The target is a helix-turn-helix transcriptional regulator from Azospirillum.

Target sequence: MSDVTEFRARLGERIAATADKFETRQAAAEAAGITTEQLRKWIAGTVKTPIEGLWRLAQESGTDFAWLCSGTPENLPIRLNDGAVQPAVLRDVLRALATVIASEGVTFAPDRFAELVFALHDWAVDQRLQTAMAVDLKGLAHVIRLAAAKG

Starting binder sequence: SAEDEAILDRAYRKVDARLRESPAADISDEEWEAFFESLSPDELALAGNLDDPPAGGAYVLVYAVASGVPSPDAMRIGNSARRVAERAAR

Structure prediction before any mutation:
């Protein structure tokens, strides 16, 4: 079985989930600019789905376009534990660490940096923080310098 | 401030000493809490971030991970510091 056939089946599942946000399948088809027959074919994975149709469907439903097109990669490495990644928290962690690294001139081996990013992310999620970096950046910078100096 | 940095230096030298006694995986949550309770008030206030207890323990977590402690163990250390700091803040 070809990878394209499986891709279309997975895409069809996401299209169905997106269409369910509308009152009817007819409303979803109208939003995408197609007939209900065409929408059924997209969902079944039996035809090529035009990217502009996906874009319209995402726009009209408030669905993330990138997710609709490609889904969530199954093999995205989450190395620290079994917790889910929260993109807003991850962005805040990356911003804070990059700020400290730039201001302090500290460097980390790539694997050590990656570990730090996910550890802080998981910490913030576990503590239910709205942002990962409610912590004073000056203190964080000093702690990072101390750890790096050991090194 | 220079005084705050000196206090952090002392606190984290004590963390290093504790990790030399036992691998992080072998230190229980109760042993970590006893360790943090043994710090001076100034050391605990800065290492545990008493000014922001919900984020408390983040400094210790970062130090441990940057020092090579596996992330699950570092999380336990940070949680222990946070719990002690929260008690001290009351």

Every structure and binding outcome described here comes from computational prediction, not from measurement.

In helix 4, the binder's Leu61 rests against the target's Ala119 and Trp123. Would you estimate that L61R improves, impairs or maintains predicted binding?

Result: It is predicted to impair binding, so the starting design stays. Arg61 forms a salt bridge with the target's Asp122 but gives up both leucine contacts, and the binder's neighboring Val62 loses target Leu140 and Ile144. A charge pair probably cannot repay that lost nonpolar packing.

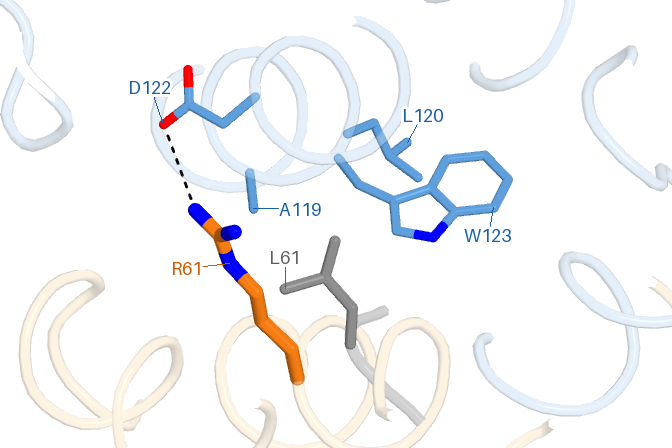
L61R near target Ala119, Asp122 and Trp123, with the old side chain gray, the new one orange and the target's residues blue. These views use one predicted model apiece and draw its polar contacts as dashes; the description keeps to bonds found in a majority of the models.

The binder's Val62 nestles among target Leu116, Leu120, Leu140 and Ile144. Should we expect V62F to leave binding intact or change it?

Result: The prediction changes for the worse, and the variant cannot be placed reliably on the target. Phenylalanine is hydrophobic too, so its ring is probably too large for this pocket.

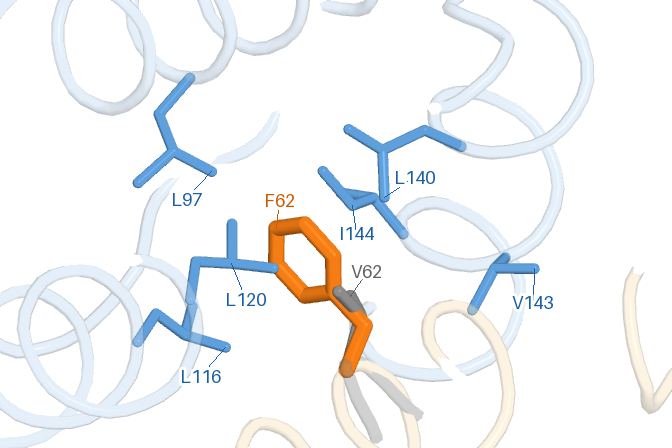
V62F among target Leu116, Leu120, Leu140 and Ile144.

The binder's Glu5 touches target His142, Ala55 grazes Trp123, Ala134 and Val135, and Leu61 meets Ala119 and Trp123. If we introduce E5K/A55S/L61F, does binding go down?

Result: Yes, predicted binding drops, and the binder's placement becomes uncertain. The ring at position 61 may crowd the interface, but the other two changes could equally be responsible.

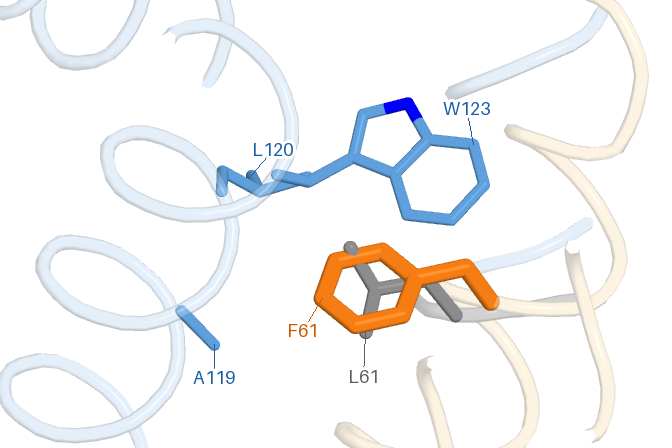
L61F beside target Ala119, Leu120 and Trp123.

In binder helix 1, Tyr12 lies against target Val143 and Leu146, and Asp16 forms a salt bridge with Lys150. In helix 4, Tyr63 covers target Val143, Leu146 and Ala147. What does Y12R/D16A/Y63Q do to affinity?

Result: It leaves predicted affinity about the same, and the starting design remains the best so far. Arg12 keeps the tyrosine's contacts and adds a hydrogen bond to target His142, while Ala16 loses the salt bridge and Gln63 only brushes Val143. Either these contacts are dispensable, or gains and losses cancel.

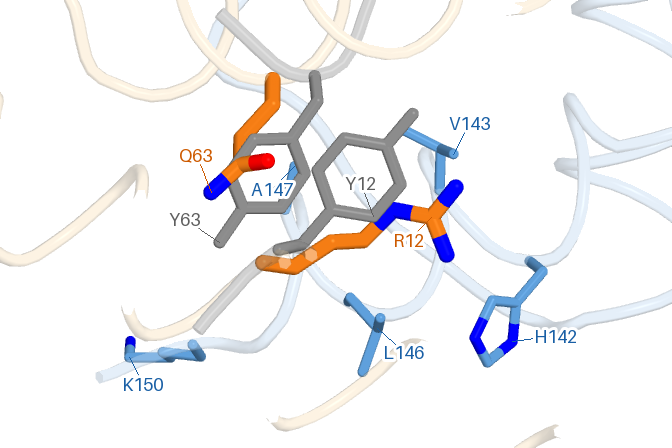
Y12R and Y63Q near target His142, Val143, Leu146 and Ala147.

Gly68, in the binder loop after helix 4, makes only slight contact with target Arg112. Is G68I expected to improve, impair or maintain binding?

Result: It is predicted to impair binding severely, leaving no dependable model of the complex. The loop may need glycine's small size, or a backbone shape that a branched residue cannot easily adopt.

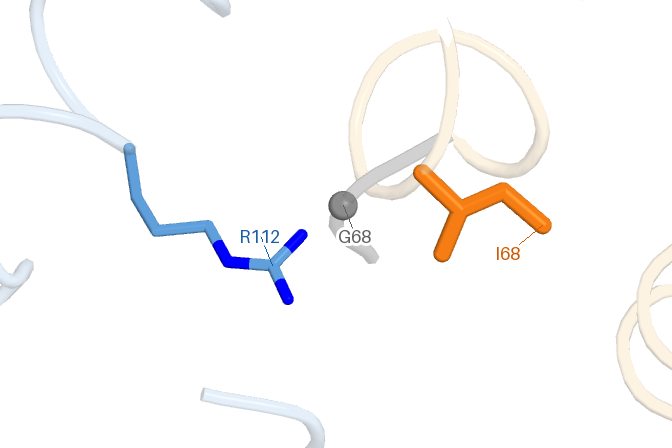
G68I near target Arg112.

The binder's Asp16 pairs its negative charge with target Lys150. Should D16Q leave binding intact or change it?

Result: Predicted binding stays essentially intact, and the change is not kept. Gln16 only skims Lys150, and the binder also loses hydrogen bonds from Asp9 to target His142 and from Ser67 to Lys150. These polar links seem to add little, perhaps because water competes for them.

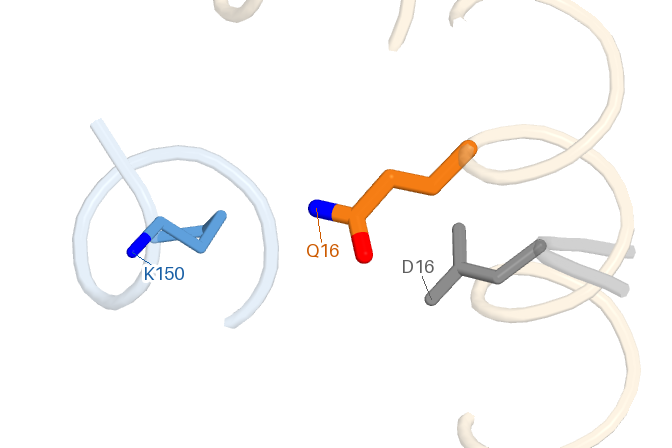
D16Q beside target Lys150.

The binder's Ala58, in helix 4, touches target Trp123. If we introduce A58Y, does binding go down?

Result: No, it holds steady in the prediction, and the starting design stays. Tyr58 keeps Trp123, reaches target Val135 and Leu140, and hydrogen-bonds to the Asp136 backbone, while the binder's Tyr59 loses Val135. There appears to be room for a ring, but it may partly duplicate its neighbor's job.

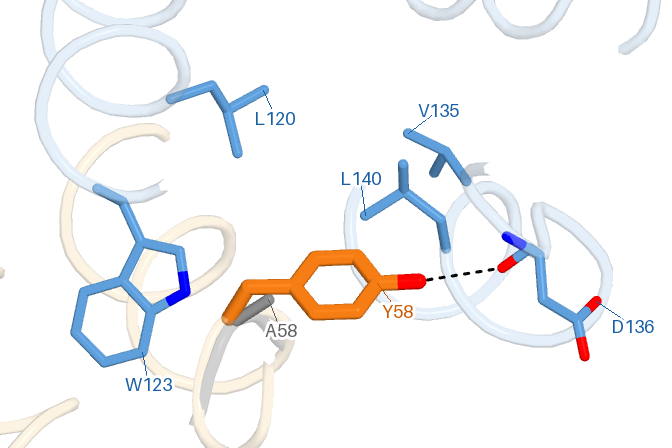
A58Y among target Trp123, Val135, Asp136 and Leu140.

The binder's Gly57 in helix 4 and Gly78 in helix 5 both graze target Trp123, while Val62 occupies the hydrophobic pocket. What does G57V/V62F/G78D do to affinity?

Result: It reduces predicted affinity, and no trustworthy binding position emerges. V62F does the same alone, so this variant says little about either glycine.

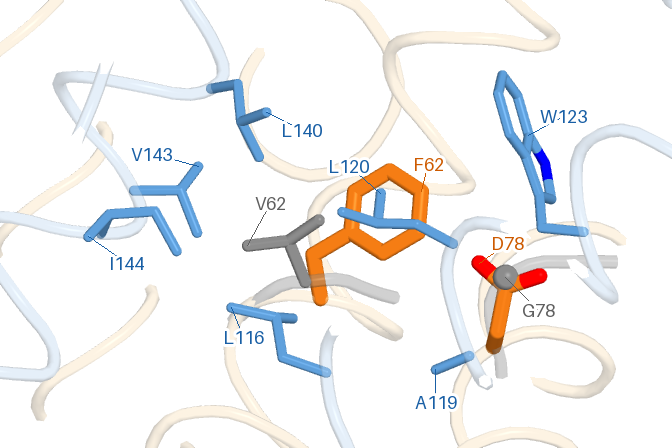
V62F and G78D near target Leu116, Leu120, Trp123 and Leu140.

The binder's Gly57 has no side chain and only just meets target Trp123. Would you estimate that G57Y improves, impairs or maintains predicted binding?

Result: It is predicted to impair binding. Tyr57 presses against and hydrogen-bonds to both target Trp123 and Gln127, but the binder's Arg82 loses its packing with Gln127, and Tyr59 loses Val135. The ring may disturb its neighbors, though the contacts do not fully explain the decline.

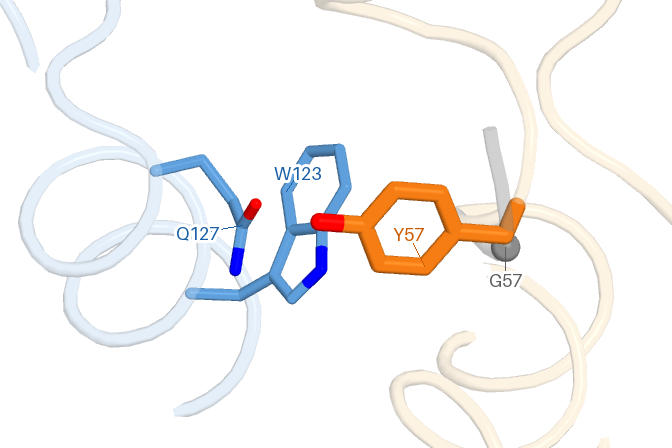
G57Y beside target Trp123 and Gln127.

The binder's loop residue Asp52 brushes target Ala134, Gly56 brushes Trp123, and Val65 sits against Glu115 and Leu116. Should we expect D52T/G56F/V65A to leave binding intact or change it?

Result: The prediction changes for the worse, with no reliable placement of the binder. Crowding at position 56 and lost packing at 65 are both plausible, but no single change can be blamed.

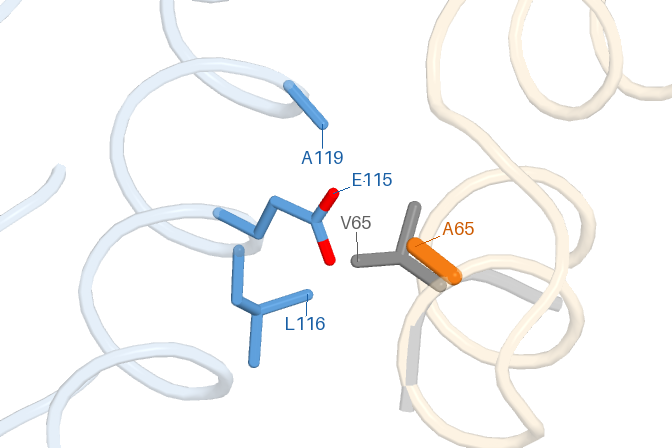
V65A near target Glu115, Leu116 and Ala119, with the variant laid onto the earlier design's pose.

Asp4, in binder helix 1, has no lasting contact with the target. If we introduce D4E, does binding go down?

Result: No, predicted binding goes up greatly, and this becomes the best design so far. Glu4 makes no lasting contact either. Elsewhere, the backbone of binder Pro54 gains a hydrogen bond to target Trp123, Val62 gains Val143, and Ala66 gains Phe108. Each of these also appears in an earlier variant that brings no gain, so contacts alone do not explain the result. Glutamate favors helices more than aspartate does and may steady helix 1.

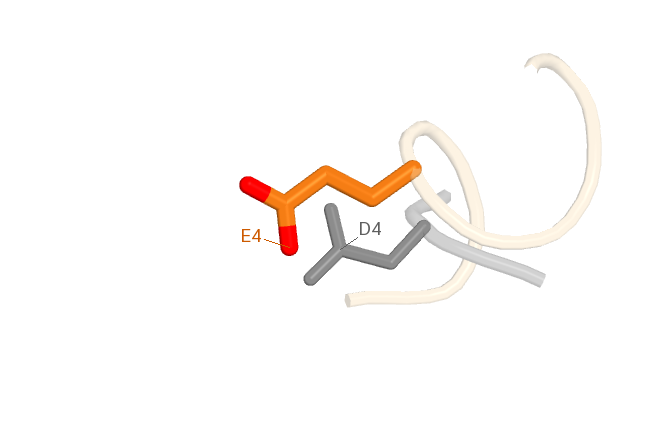
D4E, with no target residue close enough to be drawn.

In the design carrying D4E, binder Tyr59 lies against target Val135, Gly139, Leu140 and Val143 and hydrogen-bonds to the Asp136 backbone. What does Y59H do to affinity?

Result: It sharply reduces predicted affinity and is not kept. His59 retains Gly139, Leu140 and Val143 but loses Val135 and the hydrogen bond. Binder Pro54 also loses its bond to target Trp123, and Asn79 and Arg82 lose theirs to Gln127. The drop may reflect this wider loosening more than any one contact.

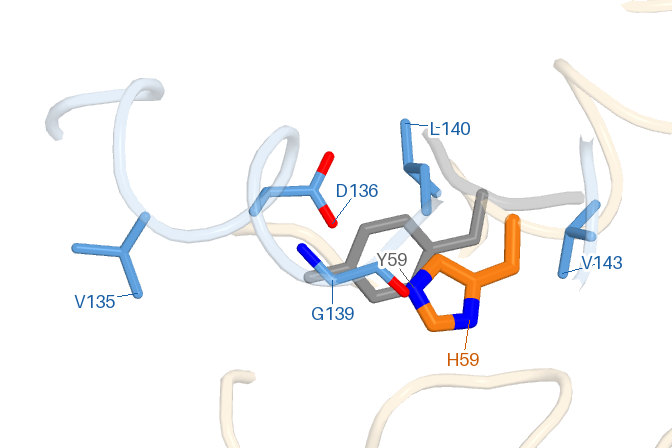
Y59H among target Val135, Asp136, Gly139, Leu140 and Val143.

In that same D4E design, binder Asp52 grazes target Ala134, Tyr59 spans the patch from Val135 to Val143, and Ala81 in helix 5 has no lasting target contact. Is D52N/Y59H/A81L expected to improve, impair or maintain binding?

Result: It is predicted to improve binding, and all three changes join D4E in the best design so far. Here His59 keeps the bond to the target's Asp136 backbone and touches Gly139, Leu140 and Val143, and the bonds to Trp123 and Gln127 survive. Asn52 still only grazes Ala134, and Leu81 stays off the target. Since Y59H alone does harm, one or both of its companions presumably help indirectly.

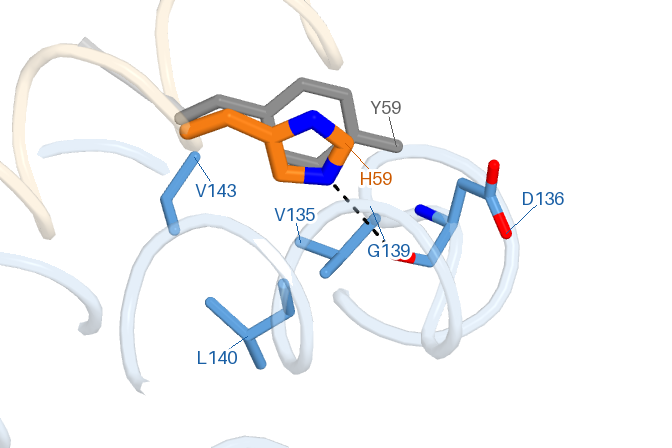
Y59H, as part of D52N/Y59H/A81L, near target Asp136, Gly139, Leu140 and Val143.

The binder's His59 now hydrogen-bonds to the target's Asp136 backbone and contacts Gly139, Leu140 and Val143. Should H59L leave binding intact or change it?

Result: Predicted binding stays roughly intact, and His59 is retained. Leu59 loses Asp136 but keeps the other three partners. In this background, nonpolar packing appears to be enough without the hydrogen bond.

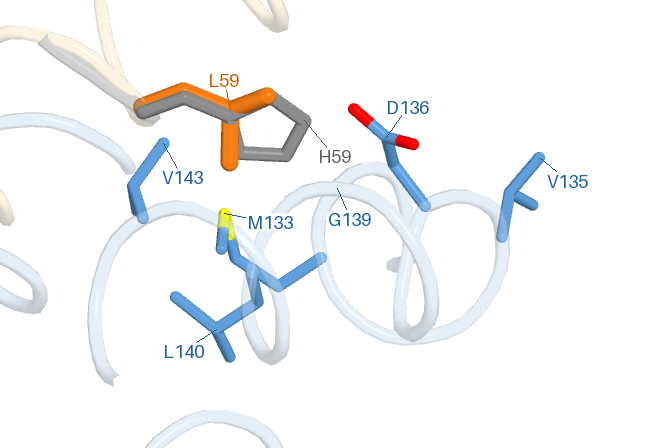
H59L near target Asp136, Gly139, Leu140 and Val143.

The binder's Tyr63 covers target Val143, Leu146 and Ala147. Its Val65 touches target Glu115 and Leu116 and makes a backbone hydrogen bond to Arg112, which binder Gly68 brushes. If we introduce Y63H/V65T/G68S, does binding go down?

Result: Yes, predicted binding drops steeply, the binder shifts position, and the changes are discarded. His63 only skims target Val143 and Lys150, Thr65 keeps its packing but loses the Arg112 bond, and Ser68 has no stable contact. Binder Val62 also loses target Ile144, and Ala66 trades Phe108 for a backbone bond to Arg112. Replacing Gly68 is suspect given G68I, but added polarity at 63 and 65 could also contribute.

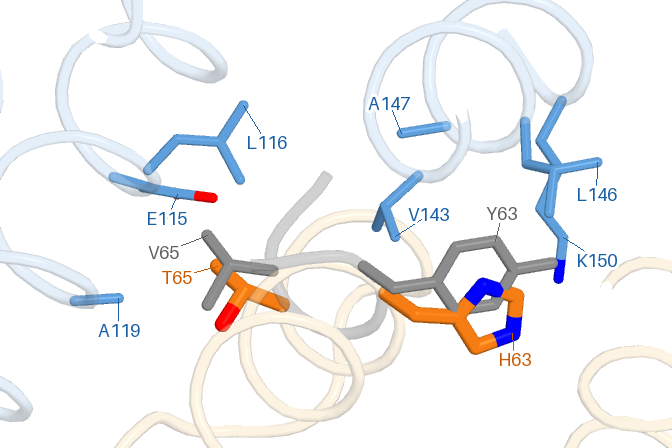
V65T and Y63H near target Glu115, Leu116, Val143, Leu146 and Ala147.

In helix 1, the binder's Glu5 leans against target His142. What does E5Q do to affinity?

Result: It leaves predicted affinity about the same and is not adopted. Gln5 makes the same contact, which suggests that the negative charge is unnecessary.

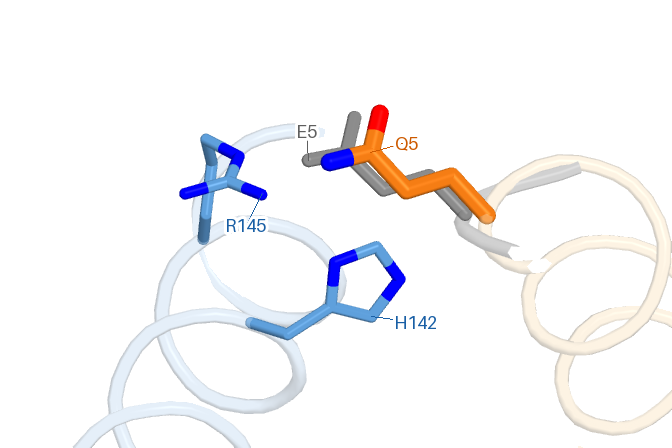
E5Q near target His142 and Arg145.

The best design overall carries D4E/D52N/Y59H/A81L. It has a confidently modelled interface and is predicted to bind far better than the starting design.

Final binder sequence: SAEEEAILDRAYRKVDARLRESPAADISDEEWEAFFESLSPDELALAGNLDNPPAGGAHVLVYAVASGVPSPDAMRIGNSLRRVAERAAR

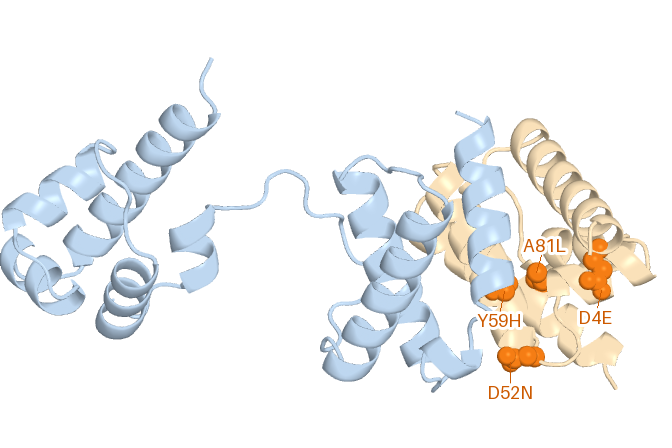
The whole final complex, with the target pale blue, the binder pale orange and side chains that differ from the start as orange spheres.

Against this target, the predictions favor a helix that lays compact nonpolar side chains along a hydrophobic surface. Binder Leu61 meets target Ala119, Leu120 and Trp123, Val62 fits among Leu120, Leu140, Val143 and Ile144, and Val65 and Ala66 extend the contact to Leu116 and Phe108. Position 59 covers target Gly139, Leu140 and Val143 with tyrosine or, alongside Asn52 and Leu81, with histidine or leucine. Binder Asn79 and Arg82 add hydrogen bonds to target Gln127.

The predictions are more forgiving around target His142 and Lys150, where binder positions 5 and 16 can lose their charge. They disfavor arginine at binder position 61, large rings at 57 and 62, and isoleucine in place of Gly68. Extra contacts alone bring no assured gain, and both predicted improvements involve residues off the interface, so those positions deserve testing too.